Mutating a nanobody against an XRE family transcriptional regulator

The target was an XRE family transcriptional regulator from Eubacteriales. The site on it was built from helices and adjoining loops, with hydrophobic side chains among charged ones.

Target sequence: MSLEKNIARFIKNRGIQLTVISRATGIPYMALYDTFFNEKKERQIRGKELIAVSDFLGINPKEFTDNSDGEGTREK

Starting binder, a nanobody: EVQLVESGGGLVQPGGSLRLSCAASGFTLRYYGISWVRQAPGKGLEWVSYIAGRRGYTNYADSVKGRFTISRDNSKNTLYLQMNSLRAEDTASYYCARDSVALNGYDVWGQGTLVTVSS

Structure prediction before any mutation:
């Protein structure tokens, strides 16, 4: 399952509204919707957006996106 | 070693209050999303509450909204769940757990602390 789909499931399971994420991160609501919930678009999250969303949610993005530099894919 | 250790459970009358604590070691709480999860006797796991990473956004299951408050003290690396207006249906083992999107669940669990709400 893609990173975007994993984040979408997390958001849904914790009852976190996209309006809250949009307000906290400054990412437009429709960009978040197209990334996480619009199955027709499946917009890819941008690096800056991933950092902001991860910081808000308390996810360390190092665990599954930018930390393949030393060991390949890391899973934690 | 990464650990979460709960405390503060006990026997309380309906309408009473308890505060649960969750001491974290081996990692810095404020960088991670942390949830309280409970398991009533004979039932499955129920998510109770979540506190986000650095900004501390909180959310609650509908069954506890207005009665329970999640908080943390970053200087003590400790998470709290203030439980007010307790009811018999709140009887459960309460766990703190570190959220993980990569694992689609939780990557660190505490041992749990038992809360019994009974006359």
């Amino acid at each position: 399952m893609s990173l975007e789909k994993n984040i979408a499931r997390f958001i849904k399971n914790r009852g976190i509204q996209l309006t809250v994420i949009s307000r906290a991160t400054g990412i437009p609501y429709m960009a978040l919707y197209d990334t996480f919930f619009n199955e027709k678009k499946e917009r890819q999250i941008r690096g800056k957006e991933l950092i902001a969303v991860s910081d808000f949610l308390g996810i360390n993005p190092k665990e599954f996106t930018d930390n393949s530099d030393g060991e390949g894919t890391r899973e934690k | 070693e990464v650990q979460l250790v709960e405390s503060g459970g006990g026997l309380v009358q309906p309408g009473g209050s308890l505060r649960l604590s969750c001491a974290a070691s081996g990692f810095t709480l404020r960088y991670y999303g942390i949830s309280w999860v409970r398991q009533a006797p004979g039932k499955g796991l129920e998510w109770v509450s979540y506190i986000a990473g650095r900004r501390g956004y909180t959310n609650y299951a509908d069954s506890v909204k207005g009665r329970f408050t999640i908080s943390r003290d970053n200087s003590k690396n400790t998470l709290y769940l203030q439980m007010n207006s307790l009811r018999a249906e709140d009887t459960a083992s309460y766990y703190c757990a570190r959220d993980s999107v990569a694992l689609n669940g939780y990557d660190v669990w505490g041992q749990g602390t038992l809360v019994t709400v009974s006359s």

Residues are numbered sequentially along each chain, not by an antibody scheme. All structures and binding outcomes here were computed, and none was measured.

At the start, the binder's CDR1 loop met target Arg14 and Gly58, CDR2 lay against a patch including target Ile16 and Phe56, and CDR3 ran along the target helix bearing Asn6 and Phe10. Each variant was one mutation of the working design, the best up to that point, and only predicted improvements were carried forward.

The first mutation was glycine 105 to isoleucine, in CDR3, where the glycine only grazed target Arg14. The prediction: a far worse binder. The variant could not be placed on the target with confidence. The loop may need glycine's small size or its unusual backbone freedom.

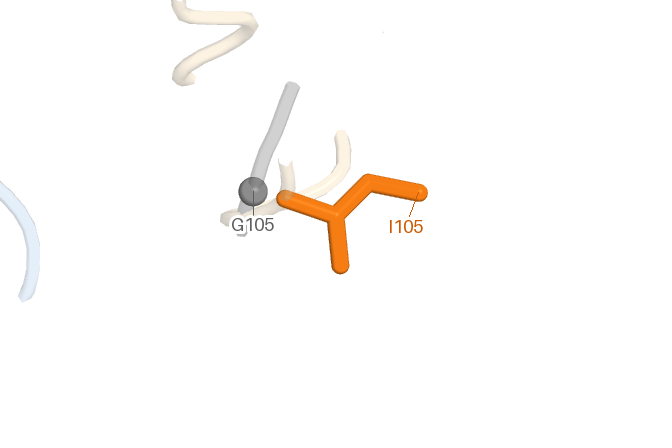
Binder glycine 105 to isoleucine, with the old side chain gray and the new one orange; target residues, blue in close-ups, are too distant to appear here. Each close-up shows one of several predicted models, with close polar atoms joined by dashes; only those that persist from model to model count as bonds in the text.

Tyrosine 57 to valine replaced a CDR2 ring that rested against target Ile16, Val20 and Phe56. Once it was made, the binder was predicted to grip far more loosely than the working design. No reliable binding arrangement emerged. Valine is hydrophobic too, but was probably too short to cover this patch.

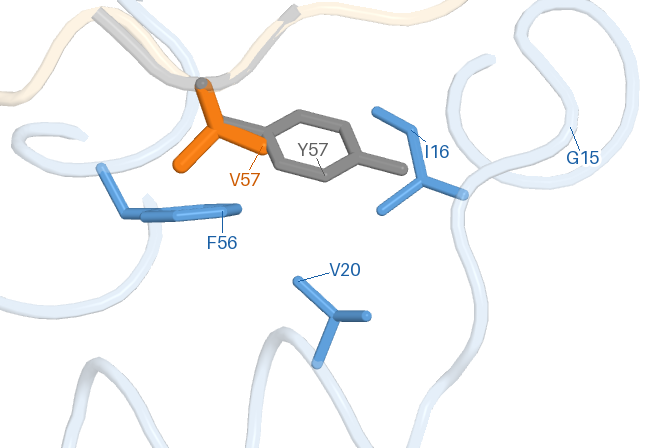
Binder tyrosine 57 to valine, overlaid on the earlier pose, with target Ile16, Val20 and Phe56.

Tyrosine 32 to phenylalanine took the hydroxyl from a CDR1 residue that brushed target Gly58 and Asn60. With this mutation, the modelled complex held about as well as before. Phenylalanine made the same faint contacts, suggesting that the hydroxyl mattered little. The working design kept its tyrosine.

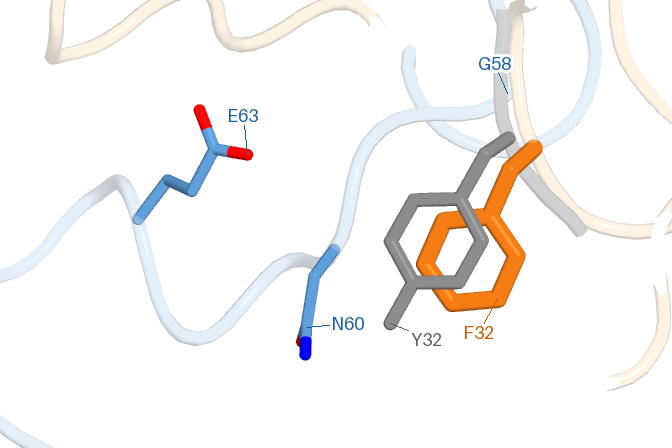
Binder tyrosine 32 to phenylalanine, with target Gly58, Asn60 and Glu63.

Asparagine 104 to proline changed a CDR3 residue that lay against target Arg9 and hydrogen-bonded to it. The computed result: a much worse binder. Its position on the target became uncertain. Proline lacks asparagine's amide and restricts the backbone, so it may have distorted the loop.

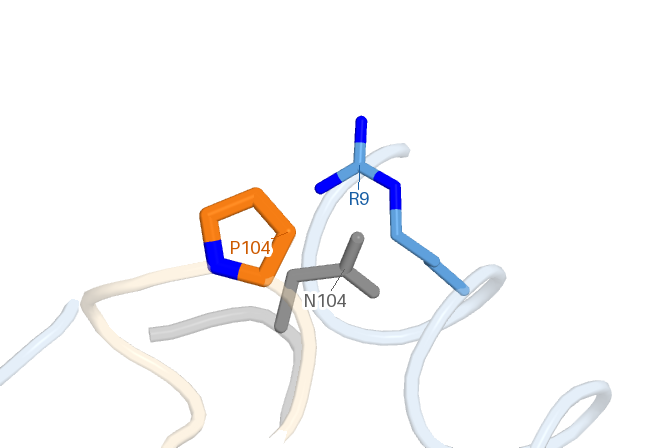
Binder asparagine 104 to proline, with target Arg9.

Leucine 103 to tyrosine altered a CDR3 residue with no consistent target contact. With tyrosine in place, the binder was expected to grip more tightly, and this variant became the working design. The tyrosine found no steady partner either. Elsewhere, binder Tyr32 settled against target Asn60, and binder Gly105 gained a backbone hydrogen bond to target Arg14. Binder Asn104 let go of target Arg9, and binder Tyr106 lost its hydrogen bond to target Arg14. The contacts did not clearly explain the gain, which may have come through loop shape.

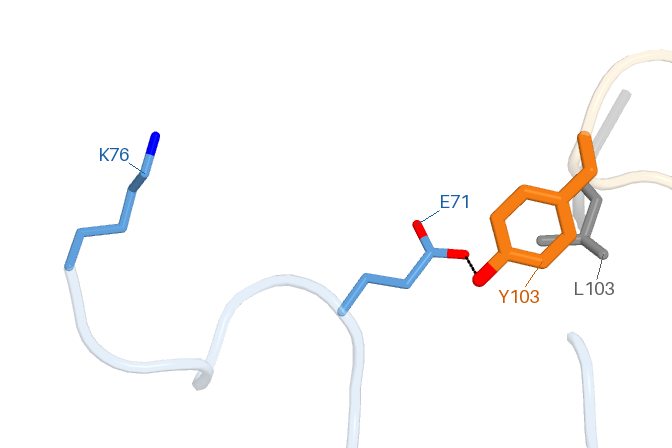
Binder leucine 103 to tyrosine, with target Glu71 and Lys76.

Alanine 102 to tyrosine enlarged the neighboring residue, which scarcely reached target Glu63 and Glu71. Owing to this mutation, the predicted complex strengthened, and Tyr102 joined Tyr103 in the working design. The ring lay against target Asn6 and Glu63, probably covering surface that a methyl group could not.

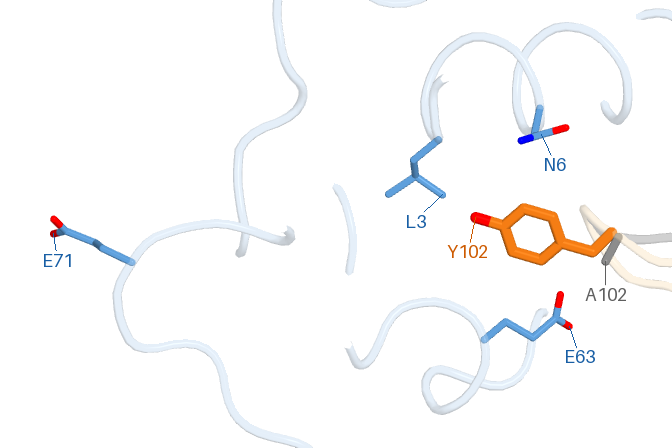
Binder alanine 102 to tyrosine, with target Leu3, Asn6, Glu63 and Glu71.

Tyrosine 50 to leucine replaced a CDR2 residue that pressed against target Phe10, Arg14 and Ile16 and hydrogen-bonded to the backbone of target Leu57. The prediction: a worse binder. Leucine kept only the contact with target Arg14, and the binder shifted. Binder Tyr102 left target Asn6, while CDR3 gained contacts with target Arg9, Arg14 and Glu63. These apparently did not make up for the lost ring and hydroxyl.

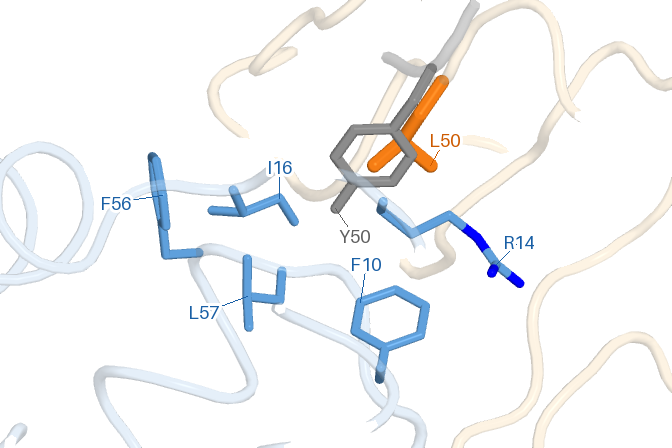
Binder tyrosine 50 to leucine, with target Phe10, Arg14, Ile16 and Leu57.

Tyrosine 50 to tryptophan offered the same target residues a larger ring system. After this change, the binder was predicted to hold on more loosely than the working design. Tryptophan touched target Phe10, Arg14, Ile16 and Leu57, but the hydrogen bond to the target backbone was gone. Extra packing seemed a poor substitute for it.

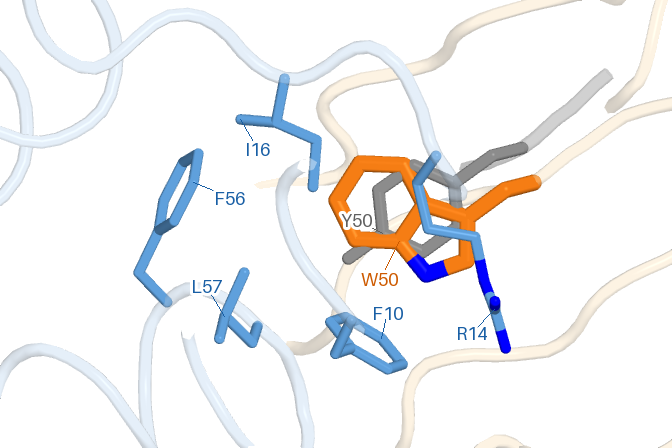
Binder tyrosine 50 to tryptophan, with target Phe10, Arg14, Ile16 and Leu57.

Glycine 105 to arginine changed a residue whose backbone now hydrogen-bonded to target Arg14. As a result, the modelled complex weakened greatly. That bond disappeared, and the new arginine instead leaned on target Arg74 and bonded to its backbone. As with isoleucine, a large side chain probably did not suit this part of the loop.

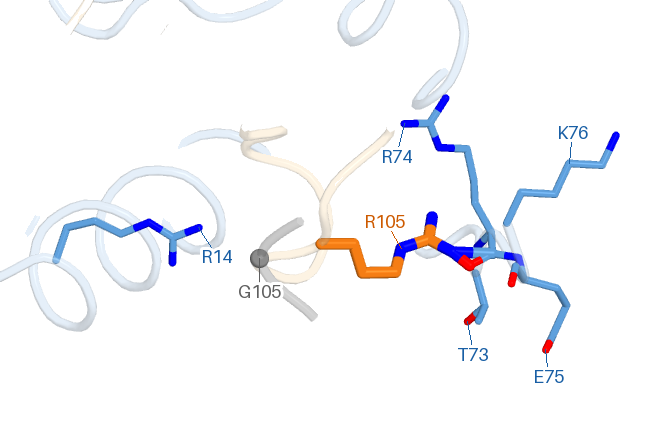
Binder glycine 105 to arginine, with target Arg14 and Thr73 through Lys76.

Glycine 33 to valine added a side chain where the CDR1 backbone hydrogen-bonded to the backbone of target Gly58. The computed outcome: a far worse binder. No trustworthy model of the complex was obtained. Two backbones must come close to form such a bond, and a branched side chain may have held them apart.

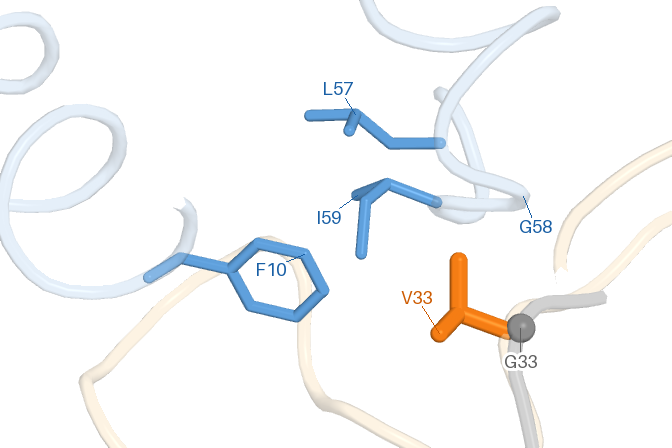
Binder glycine 33 to valine, overlaid on the earlier pose, with target Phe10, Leu57, Gly58 and Ile59.

Tyrosine 50 to phenylalanine removed just the hydroxyl that bonded to the backbone of target Leu57. Once it was gone, the binder's predicted grip was looser than the working design's. The ring still met target Phe10, Arg14 and Ile16, and binder Tyr102 even gained contact with target Phe64. This was the cleanest evidence that the hydrogen bond itself contributed.

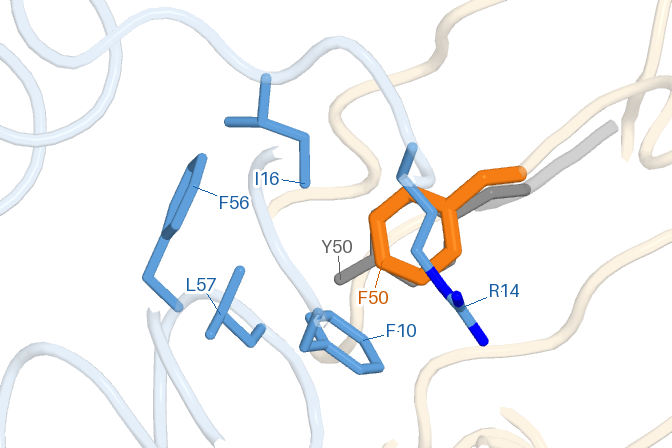
Binder tyrosine 50 to phenylalanine, with target Phe10, Arg14, Ile16 and Leu57.

Asparagine 59 to lysine replaced a CDR2 amide that hydrogen-bonded to the target backbone at Arg14 and Gly15. Owing to this swap, the complex was computed to weaken sharply. The binder had no dependable placement. Lysine was probably too long to reproduce that bonding, and it would have put positive charge near target Arg14.

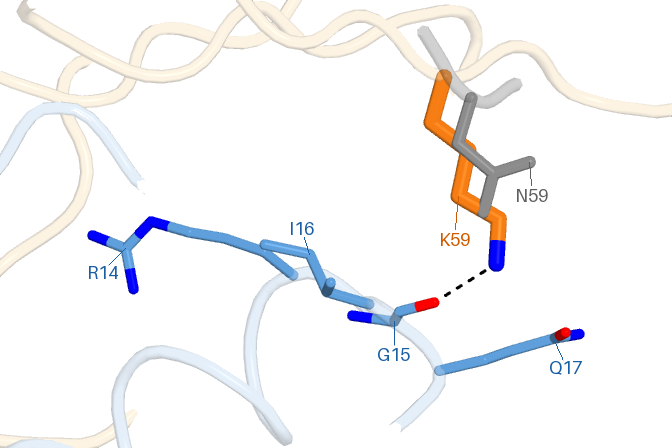
Binder asparagine 59 to lysine, with target Arg14, Gly15, Ile16 and Gln17.

Serine 35 to methionine changed a CDR1 residue that had initially hydrogen-bonded to target Arg14 but by now only skimmed it. The prediction: a much worse binder. How the variant would sit was unclear. Methionine may have crowded the space around target Arg14, since a light contact does not guarantee spare room.

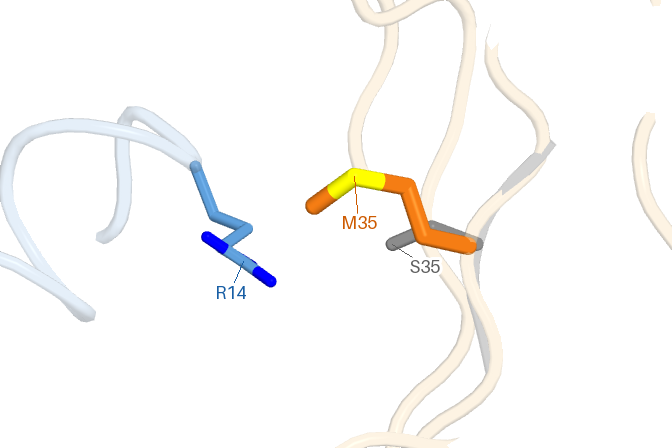
Binder serine 35 to methionine, overlaid on the earlier pose, with target Arg14.

Valine 101 to phenylalanine enlarged a CDR3 residue that sat among target Asn6, Ile7, Phe10, Ile59 and Phe64, with its backbone hydrogen-bonded to target Glu63. Once this was done, the binder was predicted to grip more tightly, and Phe101 entered the working design. The residue gave up target Asn6, reached target Leu57 and kept its other contacts. The ring probably filled this hydrophobic pocket more completely.

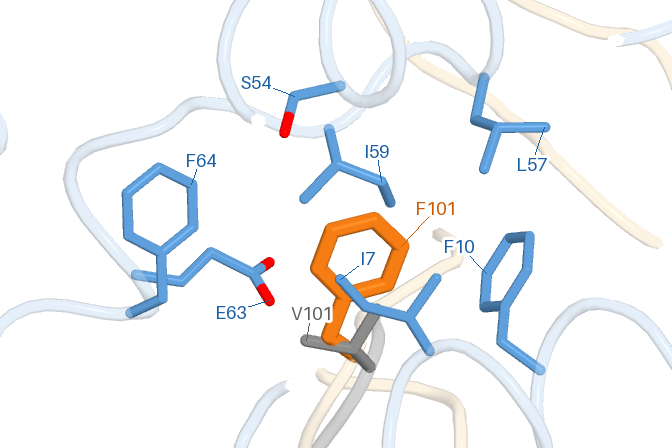
Binder valine 101 to phenylalanine, with target Ile7, Phe10, Leu57, Ile59, Glu63 and Phe64.

Tyrosine 50 to asparagine put a short polar group in place of the side chain spanning target Phe10, Arg14, Ile16 and the Leu57 backbone. With this mutation, the predicted complex became far weaker. No convincing bound arrangement was found. Asparagine likely offered neither the reach for the hydrogen bond nor the nonpolar bulk that the other replacements had retained.

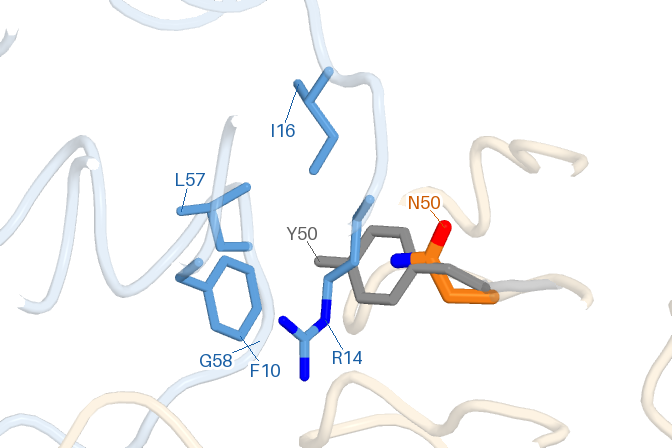
Binder tyrosine 50 to asparagine, overlaid on the earlier pose, with target Phe10, Arg14, Ile16 and Leu57.

Phenylalanine 101 to tyrosine added a hydroxyl to the ring lodged among target Ile7, Phe10, Leu57, Ile59 and Phe64. The modelled result: a far worse binder. It could not be positioned reliably. A pocket that accepted valine and phenylalanine may have had no room or bonding partner for a hydroxyl, which is costly to remove from water.

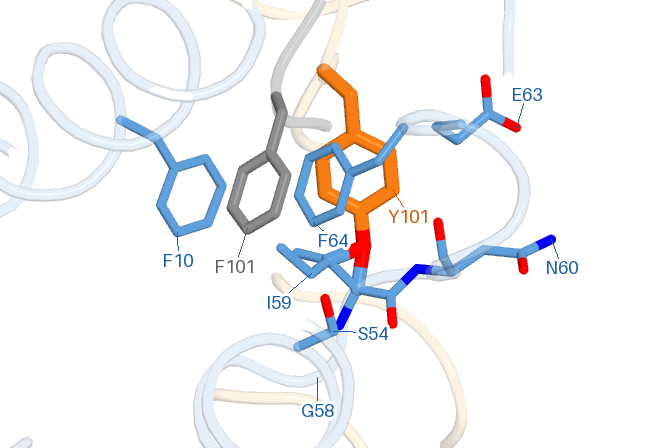
Binder phenylalanine 101 to tyrosine, with target Phe10, Ser54, Ile59 and Phe64.

Serine 100 to tyrosine changed a CDR3 residue that hydrogen-bonded to target Glu63. With the mutation made, the binder was expected to grip much more loosely than the working design. The structure was too uncertain to show new contacts. Tyrosine carries its hydroxyl much farther out, so it probably could not make the same bond in the same space.

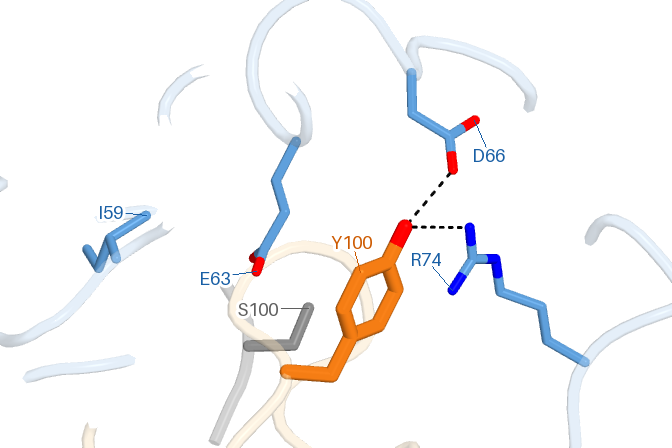
Binder serine 100 to tyrosine, with target Ile59, Glu63, Asp66 and Arg74.

Glycine 33 to leucine altered the residue paired backbone to backbone with target Gly58. Owing to it, the computed complex weakened severely. The binder's orientation was left in doubt. Leucine branches farther from the backbone than valine does, so their shared outcome suggested that bulk itself, or the loss of glycine's flexibility, was the problem.

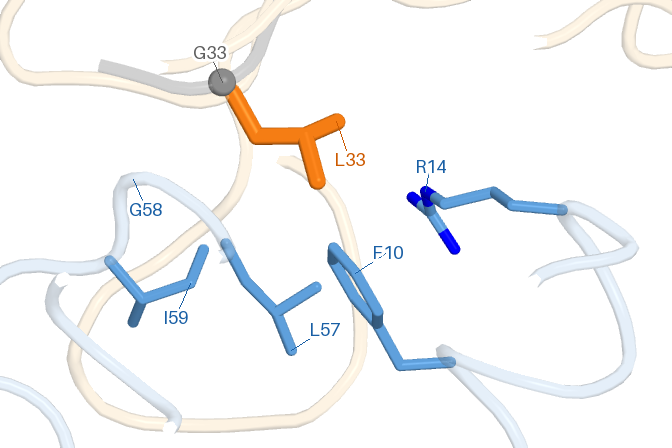
Binder glycine 33 to leucine, overlaid on the earlier pose, with target Phe10, Arg14, Leu57 and Gly58.

Asparagine 59 to valine put a nonpolar side chain where the amide bonded to the backbone of target Arg14 and Gly15. The prediction: a far worse binder. No clear binding mode emerged. Valine is neither long nor charged, so the simplest explanation covering both it and lysine was the loss of the amide's hydrogen bonding.

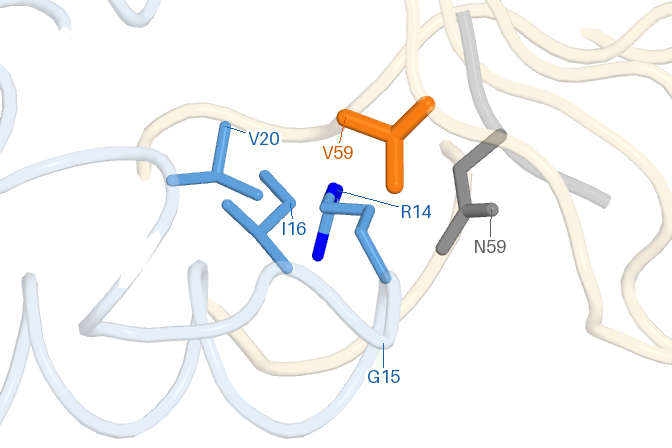
Binder asparagine 59 to valine, with target Arg14, Gly15, Ile16 and Val20.

The best design overall combined valine 101 to phenylalanine, alanine 102 to tyrosine and leucine 103 to tyrosine. It was predicted to bind far better than the starting nanobody, although its interface was modelled with only moderate confidence.

Final sequence: EVQLVESGGGLVQPGGSLRLSCAASGFTLRYYGISWVRQAPGKGLEWVSYIAGRRGYTNYADSVKGRFTISRDNSKNTLYLQMNSLRAEDTASYYCARDSFYYNGYDVWGQGTLVTVSS

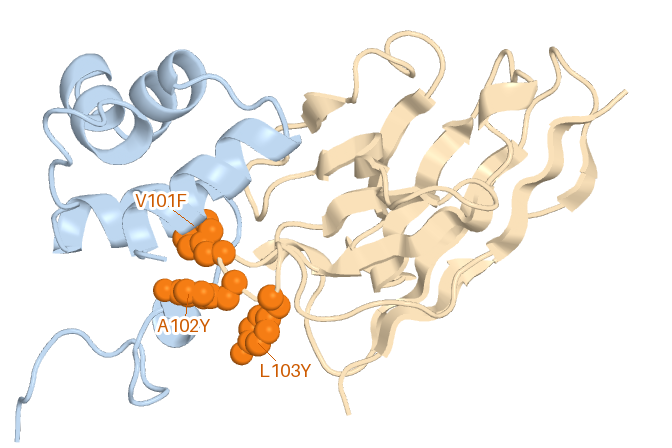
The whole final complex, with the target pale blue, the binder pale orange and the side chains that differ from the start as orange spheres.

The predictions favored aromatic binder residues on this target's hydrophobic surfaces. Phe101 suited the pocket of target Ile7, Phe10, Leu57, Ile59 and Phe64, and binder Tyr57 covered target Ile16, Val20 and Phe56. Binder position 50 did best with tyrosine, which supplied both a ring and a hydrogen bond to the target backbone. Binder Tyr102 added contact with target Asn6, Glu63 and Phe64, while binder Tyr103 seemed to help indirectly.

They also favored keeping the binder's small and polar residues: Gly33 and Asn59 against the target backbone, Ser35 and Gly105 beside target Arg14, and Ser100 at target Glu63. Salt bridges from binder Asp99 to target Arg14 and from binder Arg54 to target Asp55 were present at both start and finish, but their contribution was untested. In the binder, the predictions argued against bulk at positions 33, 35, 100 and 105, proline at 104, a hydroxyl on the ring at 101, and giving up the tyrosines at 50 and 57 or the amide at 59.